Design review of a minibinder against HypC

The target is the hydrogenase assembly protein HypC from an unclassified Planctomycetota organism.

Target sequence: MCLGVPMKVVELDPPVGELGGLRCKINLSLLDSVSVGDYVIVHAGYAIERLDEKVARKTLQFMSTLSSPTPDTTGFKP

Starting binder: SNRGQIAAIRVRRDAGLMAVRRLGRDEVARRFDRFINAMKRNPDDSPDLIRVFESAKAQTFRIVDAQ

Modelled complex:
Amino acid sequence: MCLGVPMKVVELDPPVGELGGLRCKINLSLLDSVSVGDYVIVHAGYAIERLDEKVARKTLQFMSTLSSPTPDTTGFKP
Amino acid sequence: SNRGQIAAIRVRRDAGLMAVRRLGRDEVARRFDRFINAMKRNPDDSPDLIRVFESAKAQTFRIVDAQ
């Protein structure tokens, strides 16, 4: 429910994050020195922490493996 | 940063906890293991990154099993 989600920062004026090709406005006021291309954890519309790119990508891949509604006997792997 | 690594562990743990409610403990544990094992076979995945996922798994099931 209140899950933080990694997003890539794709614009700064106004700040916009991207996840899975979808863009949404985010608030960067809690972080300093965020650049386009950085990854951030977004919770309730706010970027609350910066992430390393490899960490963010692996986290998103992991979260997608949990999205299947039933036990998955055929595997997509990271 | 260390804060980013810690935050990422928490995100993975919390995703695991939410998934347990939908999929059950054993299925989520299998998905953690499949993901971690695939990382171990991938030379681009550092041991430190793999340990982060192992920690998230351990934290998830410590909470689940304490209920």

All structures and binding outcomes here are computed predictions, with no measured affinities behind them.

Trial 1 substitutes Glu27→Asp and Arg34→Tyr in the binder's second helix. The variant is predicted to bind much more weakly than the starting design and has no reliable pose. Binder Glu27 only grazes target Pro71 and Asp72, and binder Arg34 has no lasting contact, so the contacts do not explain the loss.

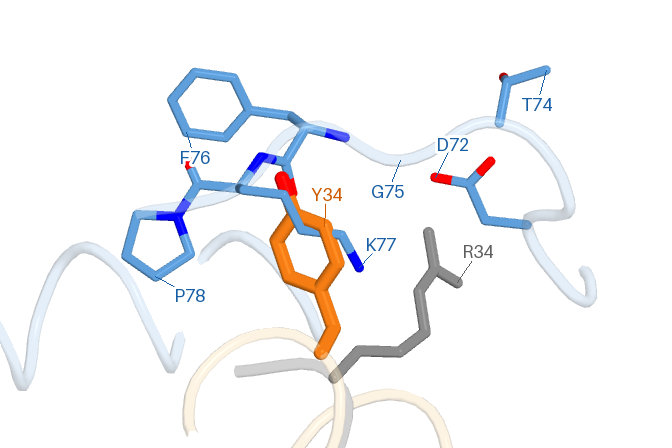
Arg34→Tyr, overlaid on the earlier pose near target Asp72 and Phe76, with the old side chain gray, the new one orange and target residues blue. Dashes in these pictures mark polar contacts in a single prediction; the text follows the consensus of the predictions, so the two can differ.

Trial 2 makes Arg31→Tyr and Phe32→Ala, and predicted binding is much weaker, again without a dependable pose. In the starting binder, Arg31 hydrogen-bonds to the backbone of target Thr65 and Ser68 and lies against Leu66, while Phe32 rests on target Phe62. Tyrosine probably cannot reproduce arginine's multiple bonds, and alanine gives up an aromatic ring; either could matter.

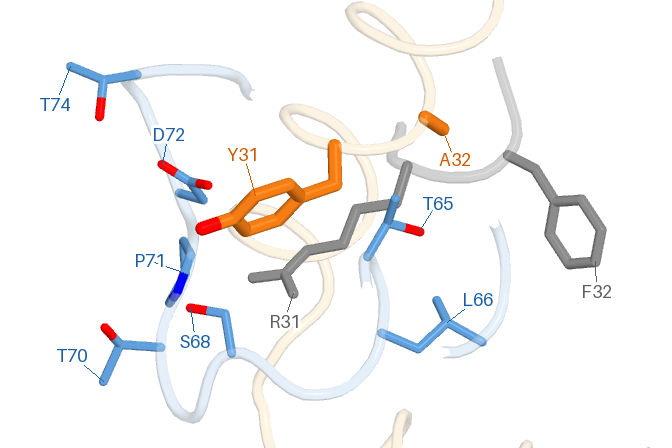
Arg31→Tyr and Phe32→Ala, overlaid on the earlier pose near target Thr65, Leu66 and Ser68.

Trial 3, with Phe32→Asn and Phe53→Tyr, is also predicted to bind far more weakly and cannot be placed with confidence. Both original binder rings press on target Phe62, and binder Phe53 also meets target Lys58. The substitutions bring polar groups into this largely nonpolar cluster, a plausible cost.

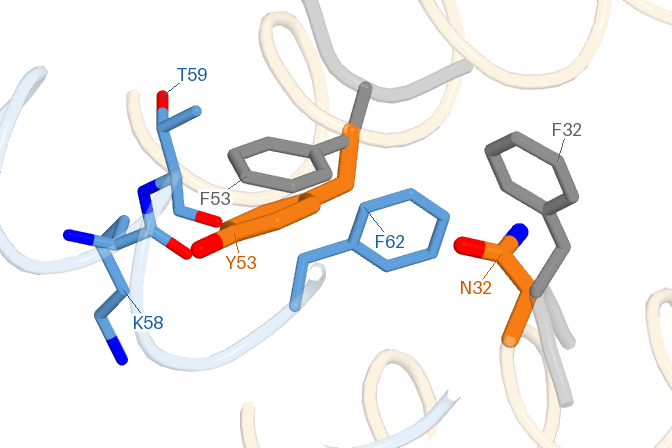
Phe32→Asn and Phe53→Tyr, overlaid on the earlier pose beside target Lys58, Thr59 and Phe62.

Trial 4 combines Phe35→His with Asp45→Lys. Much weaker binding is predicted, and the pose is uncertain. Binder Phe35 covers target Gln61, Phe62 and Thr65, a job that may suit the more polar histidine poorly. Binder Asp45 forms a salt bridge with target Lys58, whose charge a lysine could repel.

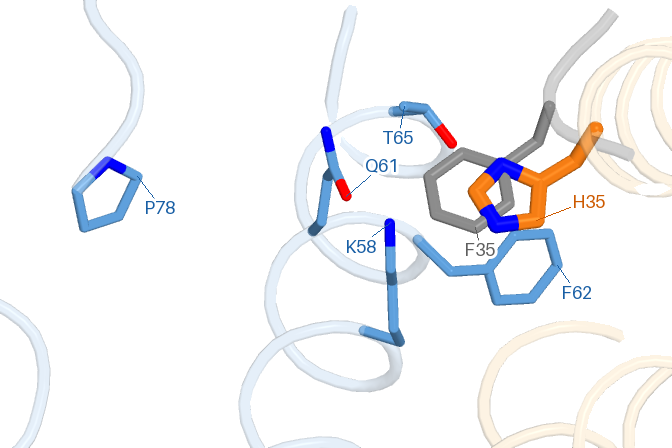
Phe35→His beside target Gln61, Phe62 and Thr65.

Trial 5 puts Asp14→Glu and Ala19→Leu into the first helix, with little change in predicted binding, so neither is kept. Binder Leu19 meets target Leu66 as alanine does, while position 14 goes from brushing target Leu3 to brushing His43. The pose shifts: binder Ala7 trades target Glu49 for Leu30, and binder Val11 trades target Ile41 for His43 and Ile48. Binder Arg12 also loses its hydrogen bond to target Thr59. The gains and losses may roughly cancel.

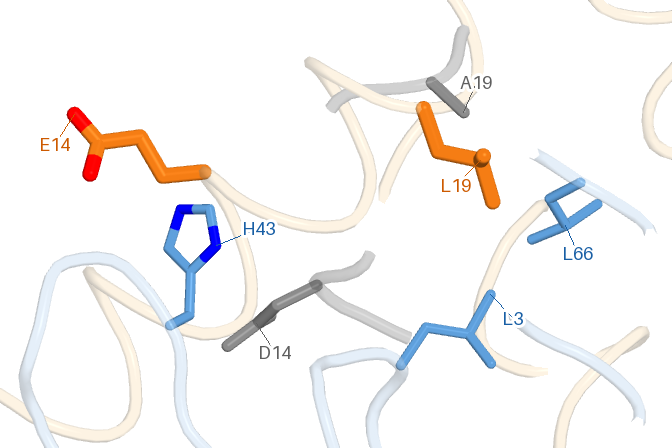
Asp14→Glu and Ala19→Leu near target Leu3, His43 and Leu66, with the old binder overlaid on the new pose.

Trial 6 pairs Glu27→Trp with Phe35→Val and is predicted to bind much more weakly, with no trustworthy pose. Tryptophan adds bulk where binder Glu27 hardly reaches target Pro71 and Asp72. Valine removes the ring that spans target Gln61, Phe62 and Thr65, which may be the larger cost.

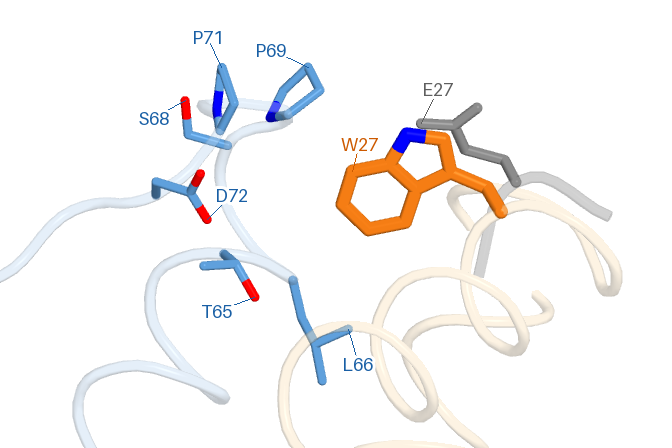
Glu27→Trp near target Pro69, Pro71 and Asp72.

Trial 7 introduces Ala8→Glu and Arg12→Leu in the first helix. The variant is predicted to bind more tightly and becomes the best design so far, carrying both forward. Where binder Ala8 makes only glancing contacts, glutamate lies against target Val55 and Thr59 and hydrogen-bonds to Thr59. Binder Leu12 loses arginine's hydrogen bond to that threonine but keeps the packing on target Thr59 and Phe62, plausibly avoiding a charge against a nonpolar surface. Binder Asp14 also settles onto target Leu3.

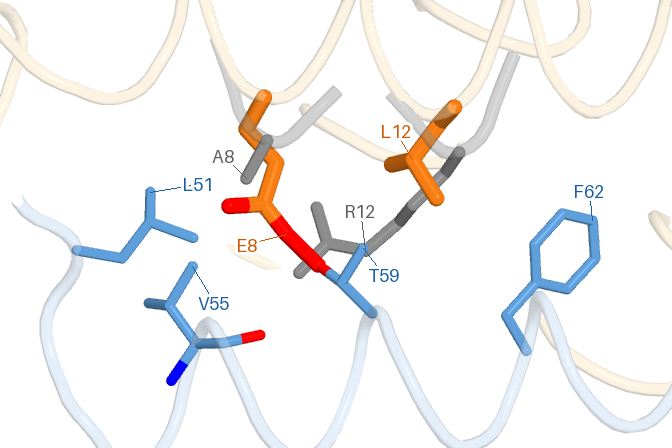
Ala8→Glu and Arg12→Leu beside target Val55, Thr59 and Phe62.

Trial 8 makes the reversion Glu8→Ala and adds Gln59→Glu in the third helix. Predicted binding is much tighter, and this is now the best design so far. Binder position 8 gives up its hydrogen bond and returns to skimming target Ile41, Leu51, Val55 and Thr59. Binder position 59 has no steady target contact before or after. Binder Val11 gains target Met63 and binder Leu49 gains target Lys54, while two other packing contacts disappear. The contacts do not explain so large a gain, though removing a carboxylate from a mostly nonpolar patch might help.

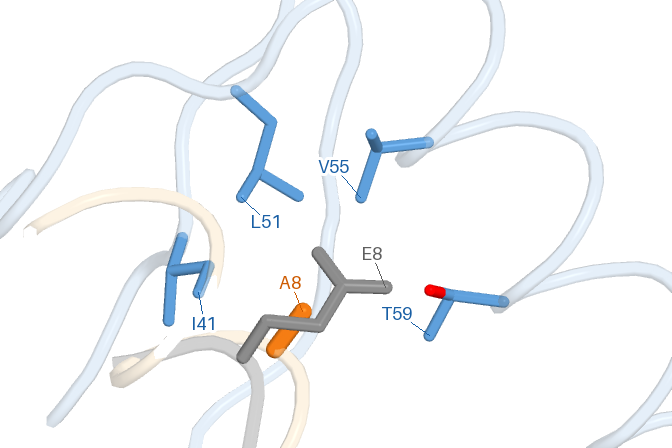
Glu8→Ala facing target Ile41, Leu51, Val55 and Thr59.

Trial 9 tries Leu12→Phe and Asp44→Gly, which together are predicted to bind far more weakly than the best design so far. Binder Phe12 lies on target Lys58 and Thr59, losing leucine's contact with Phe62. In the binder's loop, Gly44 lacks the backbone hydrogen bond that Asp44 makes to target Lys54. Binder Ala7 also leaves target Glu49. A poorly fitting ring or a looser loop could be responsible.

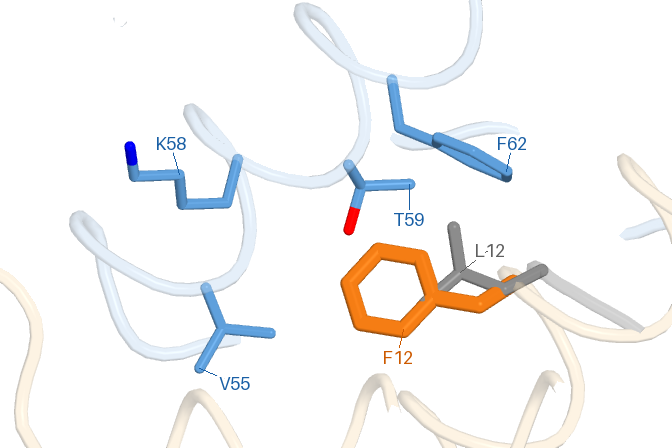
Leu12→Phe beside target Lys58, Thr59 and Phe62.

Trial 10 makes Val28→Ile and Arg41→Tyr in the second helix. Predicted binding is about the same, and neither is retained. Binder position 28 only brushes target Leu66 with either side chain, and binder position 41 makes no lasting contact, consistent with both being peripheral.

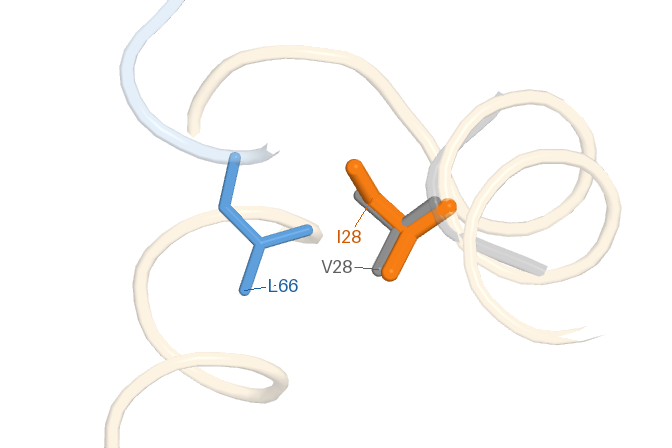
Val28→Ile near target Leu66.

Trial 11 brings Asp14→Gly and Arg31→Lys, and the prediction is weaker binding. Binder Gly14 loses most of aspartate's contact with target Leu3 and may destabilize its helix. Binder Lys31 keeps the hydrogen bond to the backbone of target Thr65 and the packing on Leu66, but exchanges the Ser68 backbone bond for a bond to Thr70. Arginine's broader, branched tip may suit this helix end better, although the glycine could equally explain the result.

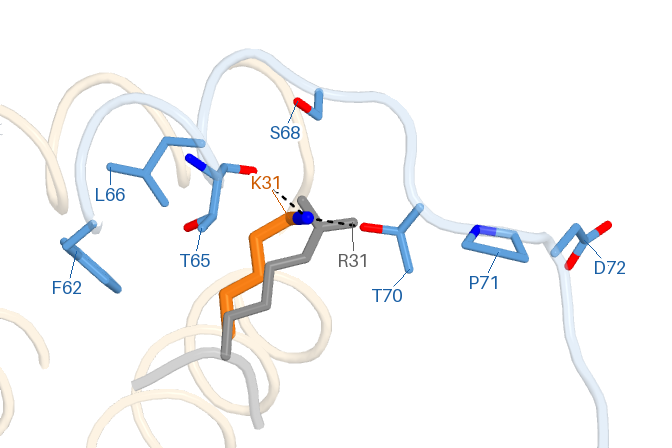
Arg31→Lys among target Thr65, Leu66, Ser68 and Thr70.

Trial 12 combines Val11→Ala in the first helix with Asp45→Asn in the loop. It is predicted to bind more tightly, and both substitutions pass into the best design so far. Both reduce direct contact: binder Ala11 only skims target Gly4, Ile41 and Met63, where valine sits firmly, and binder Asn45 gives up the salt bridge to target Lys58. Meanwhile, binder Arg3 gains packing on target Glu49, and binder Phe53 on target Thr59. The smaller side chain may let the helices seat better, but the two effects cannot be separated.

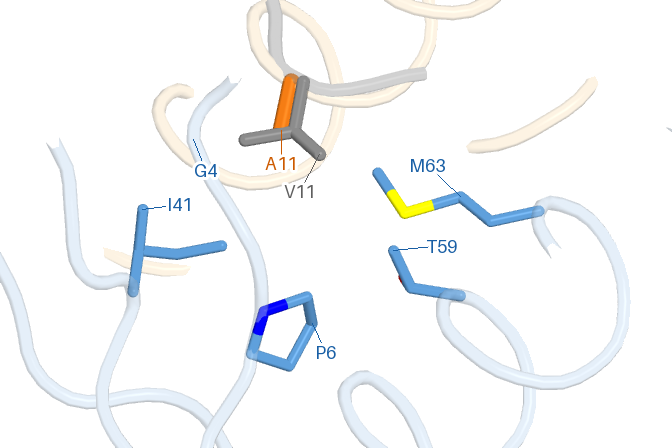
Val11→Ala facing target Gly4, Ile41 and Met63.

Trial 13, with Met18→Ile and Asn42→Asp, leaves predicted binding essentially unchanged and is not adopted. Binder Ile18 keeps methionine's contact with target Met1 but loses Leu3, and binder Asp42 drops a faint contact with target Pro78. Neither lost contact appears essential.

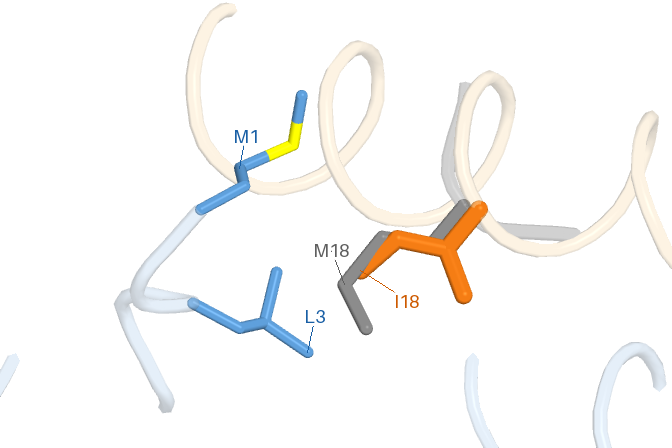
Met18→Ile beside target Met1 and Leu3.

Trial 14 makes Ala11→Ile and Phe53→Leu, and much weaker binding is predicted. Binder Ile11 presses on target Gly4, Pro6, Ile41 and Met63, but its neighbors lose contacts: Ala7 with target Glu49, Leu12 with target Phe62 and Ala15 with target Met63. Binder Leu53 scarcely reaches target Phe62, where phenylalanine covers Lys58, Thr59 and Phe62. Extra bulk may displace the first helix while the missing ring loosens the third.

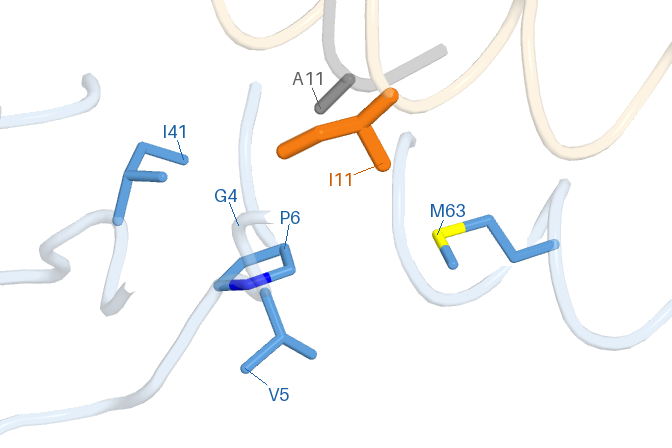
Ala11→Ile near target Gly4, Pro6, Ile41 and Met63.

Trial 15 substitutes Ala19→His and Phe32→Trp. This variant too is predicted to bind far more weakly. Binder positions 19 and 32 still meet target Leu66 and Phe62, respectively. However, binder Arg3 loses its salt bridge to target Glu49, and binder Arg22 its hydrogen bond to the backbone of target Leu66. The larger side chains may disturb the seating, though leucine is tolerated at position 19 in trial 5, so size there is unlikely to be the whole explanation.

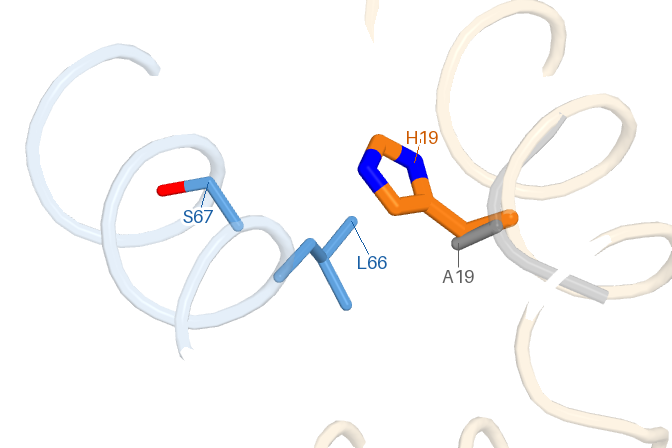
Ala19→His beside target Leu66 and Ser67.

Trial 16 pairs Ala11→Val with Phe35→Val and is predicted to bind more weakly. Binder Val11 regains target Ile41 and Met63, while binder Ala15 loses target Met63 and binder Phe53 loses target Thr59. Binder Val35 keeps target Phe62 but swaps Gln61 and Pro78 for Thr73 and Phe76. The result fits a preference for alanine at 11, phenylalanine at 35, or both.

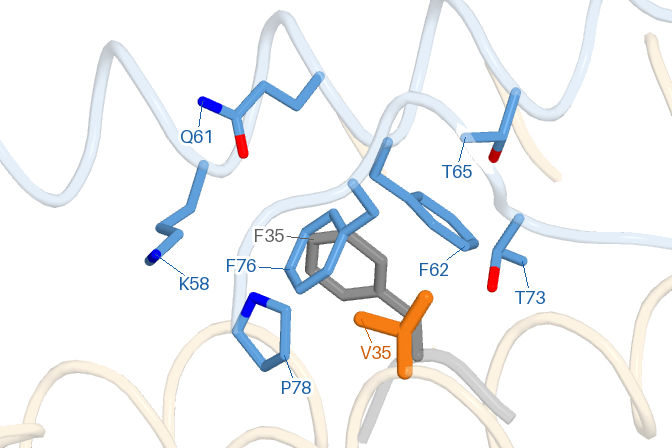
Phe35→Val near target Gln61, Phe62, Thr73 and Phe76.

Trial 17 makes Met18→Ile and Ala38→Trp. Predicted binding hardly moves, and the best design so far stands. Binder Ile18 has no steady contact here, unlike methionine on target Met1 and Leu3. Binder Trp38 lies on target Lys58 and Gln61, whereas alanine meets Pro78. Either both changes are tolerated or they offset each other.

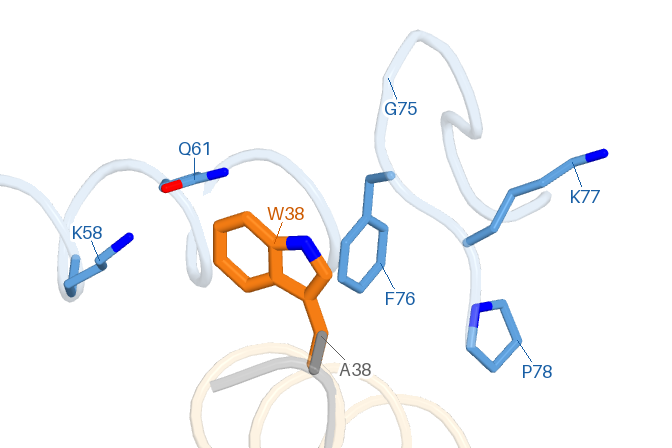
Ala38→Trp near target Lys58, Gln61 and Pro78.

Trial 18 combines Leu23→Phe with Asn45→Tyr, giving weaker predicted binding. Both turn faint contacts into firm ones: binder Phe23 rests on target Ser68 and Pro69, and binder Tyr45 packs against and hydrogen-bonds to target Lys58. Yet binder Arg22 loses its bond to the backbone of target Leu66, as in trial 15, which may outweigh these additions.

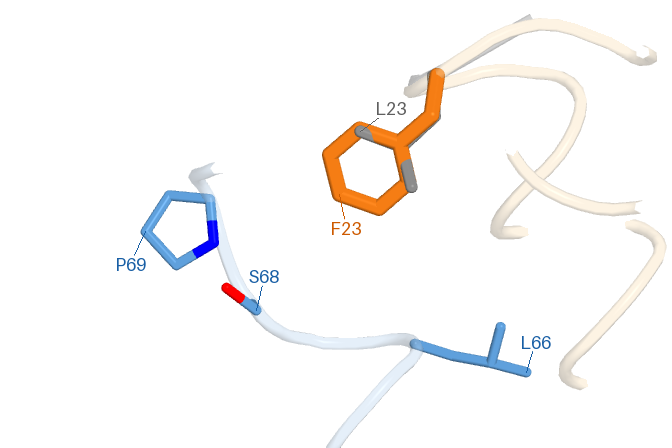
Leu23→Phe beside target Leu66, Ser68 and Pro69.

The best design overall comes from trial 12 and carries Val11→Ala, Arg12→Leu, Asp45→Asn and Gln59→Glu. It is predicted to bind much more tightly than the starting binder, with a confidently modelled interface.

Final binder: SNRGQIAAIRALRDAGLMAVRRLGRDEVARRFDRFINAMKRNPDNSPDLIRVFESAKAETFRIVDAQ

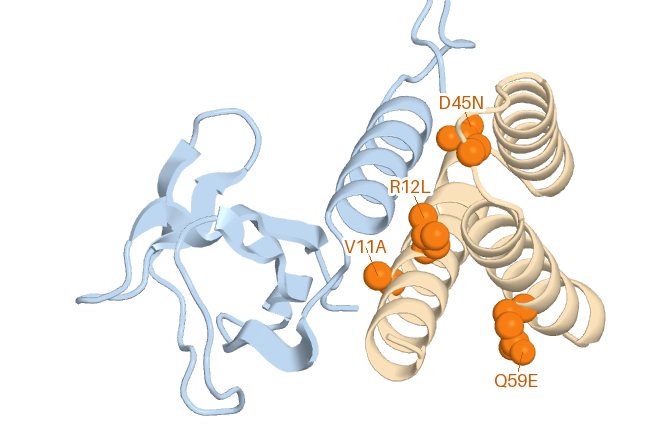
The final complex, with the target pale blue, the binder pale orange and side chains that differ from the start as orange spheres.

The predictions favor a nonpolar core around target Phe62, formed by binder Leu12, Phe32, Phe35 and Phe53. Every variant that replaces one of these phenylalanines is predicted to bind more weakly, although each carries a second substitution. Along the first helix, they favor alanine at binder positions 8 and 11, facing target Ile41 and its neighbors, with binder Ala15 on target Met63 and binder Ala19 on target Leu66.

Arginines supply the favored polar anchors: binder Arg3 pairs with target Glu49, while binder Arg22 and Arg31 hydrogen-bond to the target backbone at Thr65, Leu66 and Ser68. The salt bridge to target Lys58 appears dispensable, and binder positions 18, 28, 38, 41 and 42 seem tolerant of the changes tried. Binder Glu59 belongs to the favored combination without a contact to explain it. The predictions argue against smaller or more polar replacements for the core rings, extra bulk at binder positions 11 and 12, and added contacts that come at the expense of the arginine anchors.